# Designing a Minibinder Against a Dyadobacter Carrier Domain

The target is a carrier domain-containing protein from Dyadobacter, and the binder is a minibinder of 85 residues.

Target sequence: MTQEELLRLAAFLEQTAETNEDTEFDSSQDYLVEELIRLVKEKGKTSIVEDFETPYVHPMITVQKWVEELKLLVAQTLGEQTAS

Starting design: SAEEDLEIAEEVMLEALGDYPEERRWVRRLARRLRRVSSGLSSEVVIAIFFSLVYLRLVKRGIISAEELSELFREFKRRRRERRQ

Every structure and every verdict below comes from computation; nothing here has been measured in a laboratory.

## Helix 2 and the middle of helix 3

The first variant makes one change, E22R, on helix 2 of the binder. In the starting design, which is our first working design, Glu22 rests against the target's Thr23, with the acidic residues Asp22 and Glu24 on either side of it. The calculation neither favors nor disfavors the change, so Glu22 stays. The new Arg22 only grazes the target's Asp22. A positive charge should suit this acidic stretch, but it probably gains little without a firmer contact.

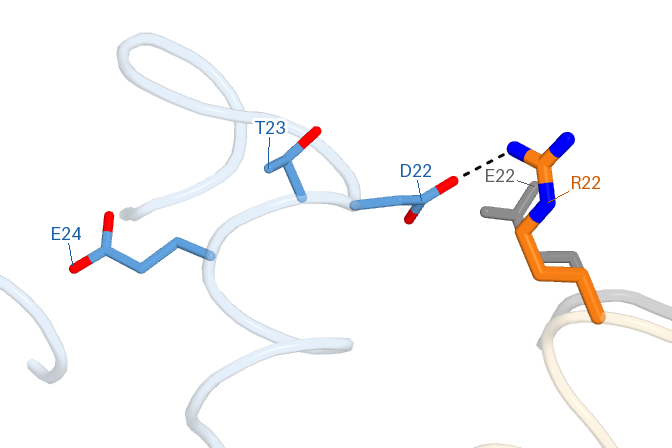
Close-up of E22R, with the old side chain in gray, the new one in orange and the target's Asp22, Thr23 and Glu24 in blue. Each close-up shows one of several predicted models, with close polar atoms joined by dashes; only those that persist from model to model count as bonds in the text.

Next come two changes on helix 3, I49Q and L53F. The binder's Ile49 packs against the target's Ile37 and Val40, while its Leu53 sits among Phe12, Val33 and Leu36. All of these target residues are nonpolar. This pair is strongly disfavored, and the working design is unchanged. The calculation no longer finds a reliable placement for the binder, so there are no new contacts to read. A polar glutamine in a greasy patch is a plausible culprit, but the two changes arrive together and the blame can't be divided.

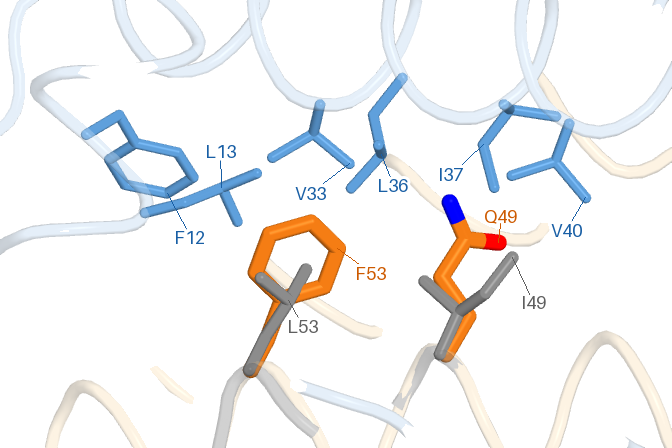
Close-up of I49Q and L53F, with the variant laid onto the earlier design's pose, near the target's Phe12, Leu13, Val33, Leu36, Ile37 and Val40.

The third variant makes L53F again, now with R61K in the loop after helix 3. Leu53 has the same three nonpolar neighbors as before, and Arg61 forms a salt bridge with the target's Asp22. The calculation disfavors the pair, and neither change is kept. Phe53 still reaches Phe12, Val33 and Leu36, but Lys61 loses the salt bridge and only brushes Gln15, Ala17 and Asn20. The lost charge pairing may matter, and so may the bulkier ring at 53; this variant can't separate them.

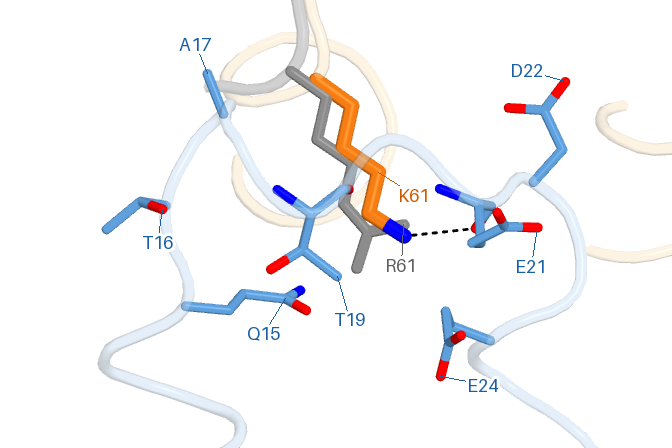
Close-up of R61K, with the target's Gln15, Thr16, Ala17, Thr19, Glu21, Asp22 and Glu24.

## The far end of helix 4

Now we move to helix 4 and the change K77M. Lys77 has only glancing contact with the target's Phe52. On this one the calculation is indifferent, and Lys77 stays in the working design. Met77 does settle against Phe52 and Glu53, so there is more contact but no better verdict. The contacts alone don't explain why.

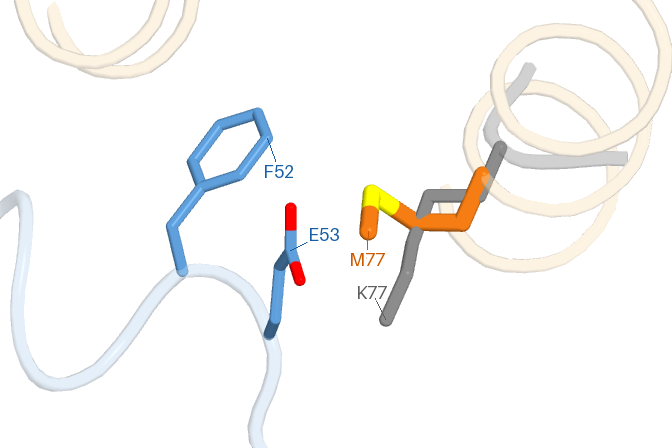
Close-up of K77M, with the target's Phe52 and Glu53.

The same position gets a different side chain in the next variant, K77F. The starting point is again a lysine that hardly meets Phe52. This change is favored by the calculation, and Phe77 joins the working design. It packs on Phe52 and Glu53, the same two residues that methionine reached. Elsewhere, the binder's Leu56 picks up Thr16 and its Phe73 picks up Val63, while Ile49 lets go of Val40. A likely reason is that a large, nonpolar aromatic ring makes a good partner for the target's Phe52.

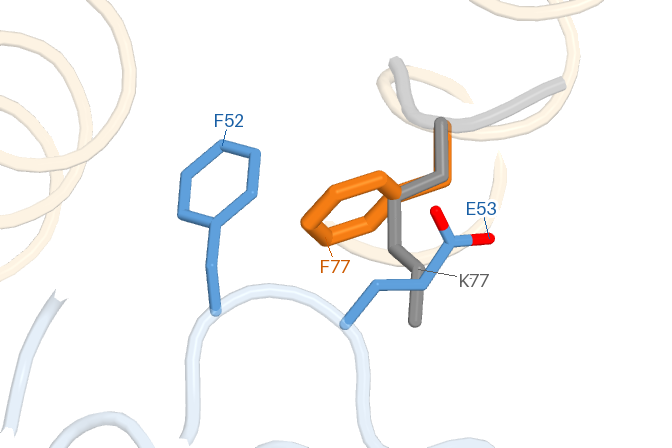
Close-up of K77F, with the target's Phe52 and Glu53.

With Phe77 in place, F77Y adds a single hydroxyl group to the ring that lies against Phe52 and Glu53. Disfavored, says the calculation, and Phe77 stays. Tyr77 touches the same two target residues, so the contact list doesn't account for the drop. One possibility is that the added polar group is poorly served beside Phe52.

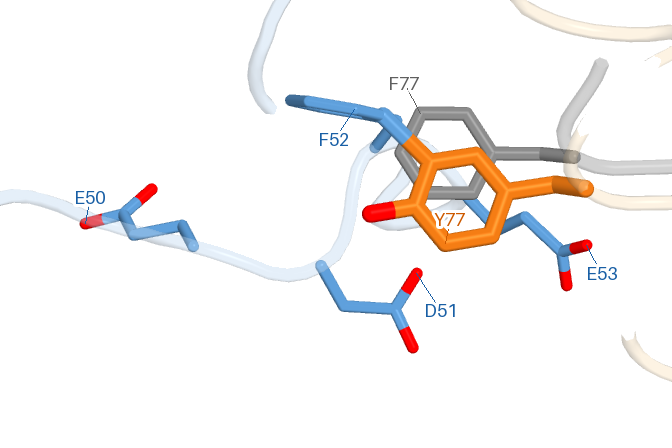
Close-up of F77Y, with the target's Glu50, Asp51, Phe52 and Glu53.

## Along helix 2

Two changes on helix 2 come together here, R33I and V37A. The binder's Arg33 packs on the target's Asp30 and Val33 and forms a salt bridge with Asp30. The binder's Val37 packs on the target's Glu34 and Ile37. The calculation favors the pair, and both changes enter the working design. Ile33 now packs on Phe25, Asp30 and Val33. Ala37 keeps Ile37, gives up Glu34, and makes a hydrogen bond from its backbone to Lys41. The binder's Leu41 loses its contact with Ile37. The salt bridge is gone, yet the verdict improves, perhaps because a nonpolar side chain at 33 suits Phe25 and Val33. The credit belongs to the pair, since neither change is tried alone.

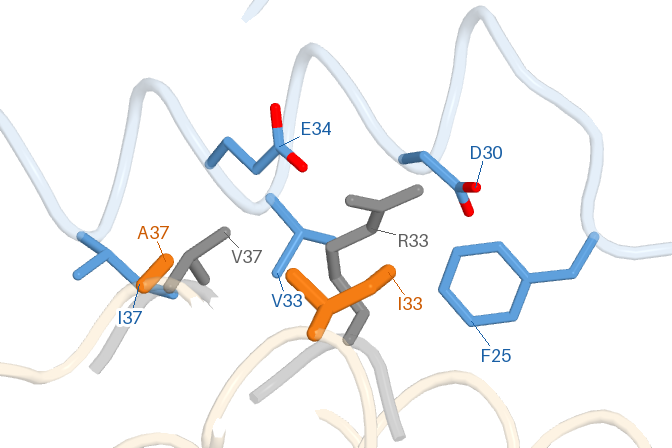
Close-up of R33I and V37A, with the target's Phe25, Asp30, Val33, Glu34 and Ile37.

One position further along from Ile33 is Leu34, which packs on the target's Ile37. The variant is L34I. It makes no real difference to the calculation, and Leu34 remains. Ile34 still packs on Ile37, and the neighboring Leu30 gains a contact with Val33. Leucine and isoleucine are similar in size and equally nonpolar, so a near tie is unsurprising.

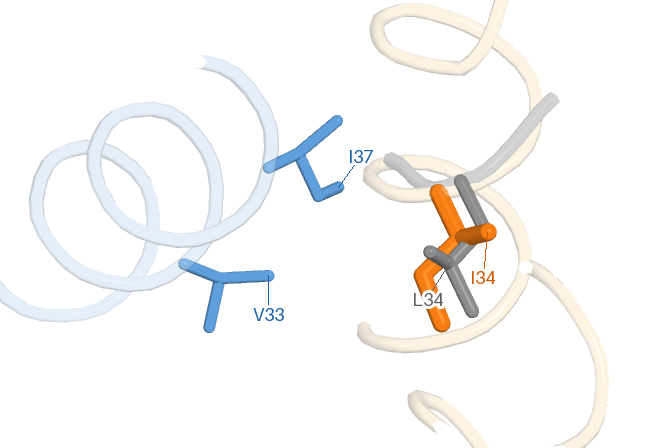
Close-up of L34I, with the target's Val33 and Ile37.

## Helix 4, then helix 2 again

On helix 4, the next variant combines A66L and S70D. Ala66 packs on the target's Met60, and Ser70 packs on Pro59. The pair is disfavored, and the working design keeps both small residues. Leu66 and Asp70 touch the same partners as their predecessors, while the binder's Glu44 now sits near the target's Glu53, like charge facing like. A charged aspartate has little to gain from a nonpolar proline, which may be part of the answer, but the effect of Leu66 is not isolated.

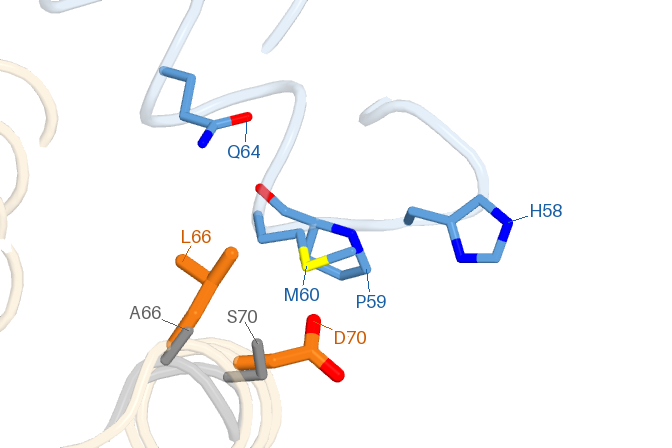
Close-up of A66L and S70D, with the target's His58, Pro59, Met60 and Gln64.

Back on helix 2, the variant carries E23A and L34G. Glu23 has no steady contact with the target, and Leu34 packs on Ile37. Here the calculation favors the pair, and both changes are carried forward. Ala23 packs on the target's Phe25, whereas Gly34 hardly meets Ile37. Around them, the side chain of the binder's Arg29 gains a hydrogen bond to the backbone of Asp26 and a contact with Ser27, though it leaves Phe25. Leu30 gains Val33. Removing a negative charge close to the target's acidic residues may help. What the glycine contributes remains unclear, because it never appears without Ala23.

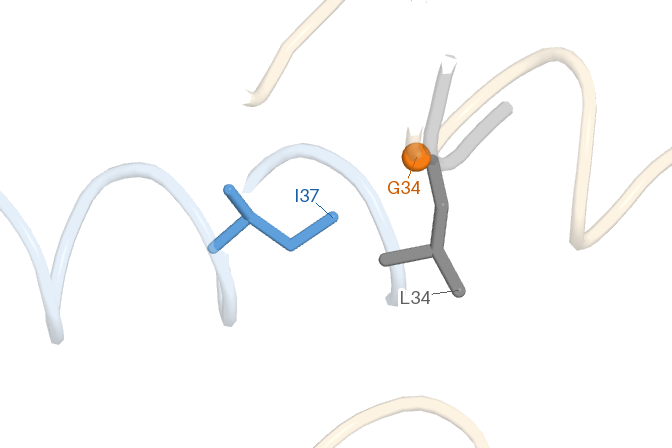
Close-up of L34G, with the target's Ile37.

## The loop after helix 3 and its neighbors

R61K returns, this time alone and in the improved design. Arg61 now hydrogen-bonds to the target's Gln15 and Thr19, packs on Thr19 and Glu24, and forms a salt bridge with Glu24. The verdict barely moves, so Arg61 stays. Lys61 keeps the packing and the salt bridge with Glu24, and its side chain hydrogen-bonds to the backbone of Thr16. Both residues carry a positive charge, which is probably what counts most next to Glu24.

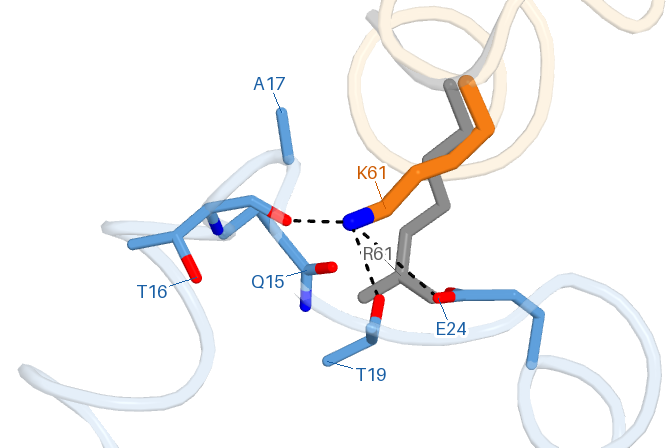
Close-up of R61K, with the target's Gln15, Thr16, Ala17, Thr19 and Glu24.

The following variant joins E22R on helix 2 to R57F on helix 3. Glu22 now packs on the target's Phe25. Arg57 also packs on Phe25, and its side chain hydrogen-bonds to the backbone of Glu24 and to Gln29. The calculation sees no meaningful difference, and the working design stands. Arg22 gains a salt bridge with Glu24, and Phe57 packs on Phe12, Gln15 and Phe25. In exchange, Arg61 loses its own salt bridge with Glu24, and Arg29 loses its bond to the backbone of Asp26. The gains and losses may simply cancel.

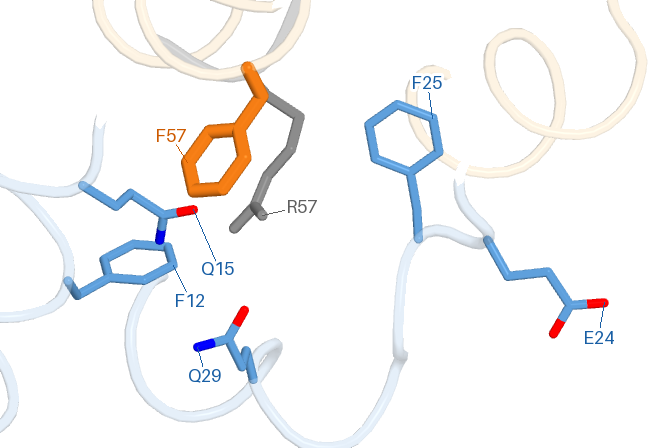
Close-up of R57F, with the target's Phe12, Gln15, Glu24, Phe25 and Gln29.

L53R puts a charged residue where Leu53 packs on the target's Phe12 and Val33. Again the result is close to even, and Leu53 stays. Arg53 holds on to Phe12 but loses Val33. Several small contacts shift elsewhere: the binder's Tyr20 reaches Phe25 and its Phe51 reaches Trp66, while Ile49 loses Val40 and Ser52 loses Val67. Arginine's long side chain can still lie against a ring, which may be why the change is tolerated.

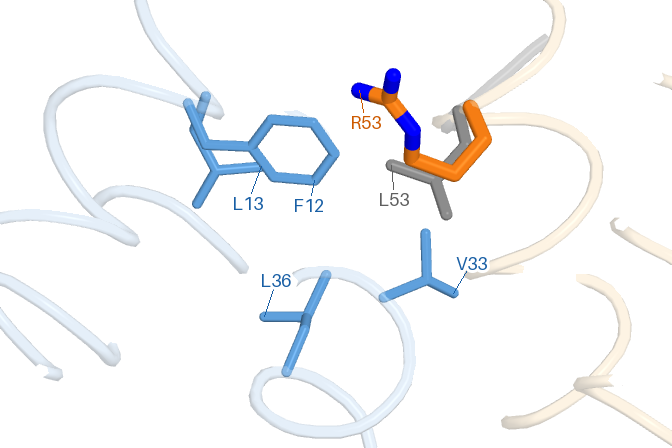
Close-up of L53R, with the target's Phe12, Leu13, Val33 and Leu36.

Next, A23N on helix 2 is paired with K60Y near the end of helix 3. Ala23 packs on the target's Phe25, and Lys60 has no steady contact. The calculation disfavors this pair, and neither change is kept. Tyr60 finds Ala17, but Asn23 has no steady partner. Arg29 returns to Phe25 and loses both Ser27 and its bond to the backbone of Asp26, and the binder's Leu58 leaves Phe25. A polar asparagine is likely a poorer match for Phe25 than alanine, though the role of Tyr60 is not separated.

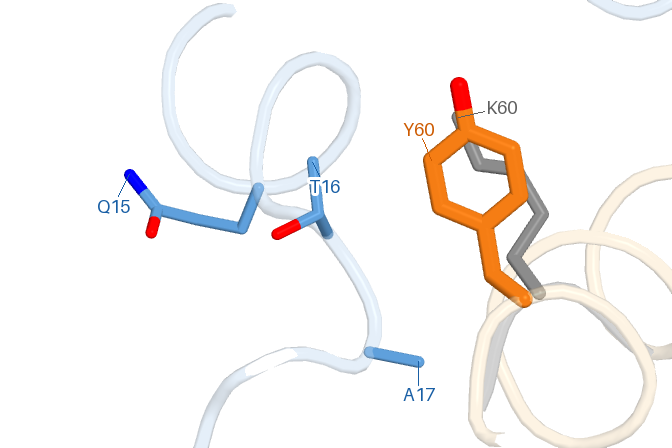
Close-up of K60Y, with the target's Gln15, Thr16 and Ala17.

## Helix 4 and the start of helix 3

F73W swaps one aromatic residue for a larger one on helix 4. Phe73 packs on the target's Pro59, Val63 and Trp66. The change is disfavored, and Phe73 stays. Trp73 keeps Pro59 and Trp66 but loses Val63, and Arg29, away on helix 2, loses its bond to the backbone of Asp26. The extra bulk probably fits less well here.

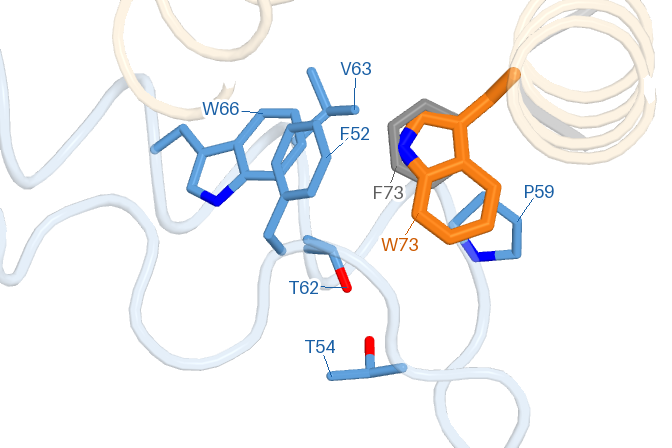
Close-up of F73W, with the target's Phe52, Thr54, Pro59, Thr62, Val63 and Trp66.

Another variant joins L41F, in the loop before helix 3, to E44R at the start of that helix. Leu41 packs on the target's Val40 and Lys41, and Glu44 packs on Val49 and Phe52. The calculation disfavors the pair, and the working design is left as it was. Locally the contacts look richer: Phe41 adds Ile37, and the side chain of Arg44 adds a hydrogen bond to the backbone of Val49. But Ser39 loses its backbone hydrogen bond to Lys41, and both Ala23 and Leu58 lose Phe25. Those losses may outweigh the local gains, and the two changes can't be judged separately.

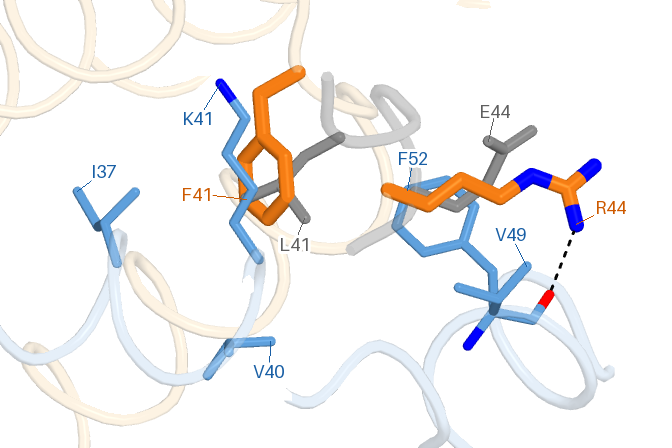
Close-up of L41F and E44R, with the target's Ile37, Val40, Lys41, Val49 and Phe52.

## The best design

The best design overall is the one that holds K77F, R33I, V37A, E23A and L34G together. The calculation strongly favors it over the starting design.

Final design: SAEEDLEIAEEVMLEALGDYPEARRWVRRLARIGRRASSGLSSEVVIAIFFSLVYLRLVKRGIISAEELSELFREFFRRRRERRQ

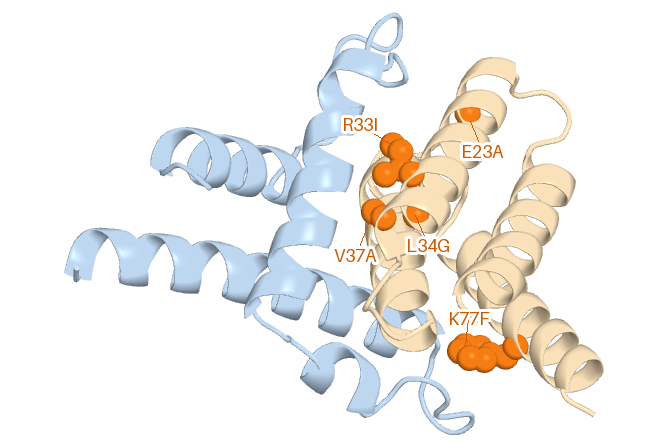
The whole final complex, with the target in pale blue, the binder in pale orange, and the side chains that differ from the start as orange spheres.

## What this target wants from a binder

The predictions favor a mostly nonpolar interface with a few well-placed charges at its rim. At the end of helix 4, position 77 wants phenylalanine against the target's Phe52: methionine does no better than the original lysine, and tyrosine does worse than phenylalanine. Position 73 also wants phenylalanine rather than tryptophan. Positions 66 and 70 look best left small and uncharged, although that rests on a single paired variant.

On helix 2, the predictions favor isoleucine at 33 with alanine at 37, and alanine at 23 with glycine at 34. Each is a joint result. Asparagine at 23 fares worse, but it too comes with a partner.

On helix 3, keeping Ile49 nonpolar seems wise, with the caution that its one replacement was paired. Position 53 is more forgiving: arginine is tolerated, while phenylalanine appears only in disfavored pairs. Leu41 and Glu44 are also best kept, as far as one pair can show.

Near the acidic Glu24, position 61 accepts either arginine or lysine, so positive charge seems to be the need. Position 22 shows no clear preference between glutamate and arginine. Arg29, which pairs with Asp30, and Tyr55, which hydrogen-bonds to Gln64, look important in the final model, but neither is ever changed.

What to avoid, then, is polarity set against the nonpolar patches, bulk where the fit is already close, and the assumption that more contacts mean a better design. Methionine at 77 and the pair at 41 and 44 both add local contacts, and the calculation favors neither.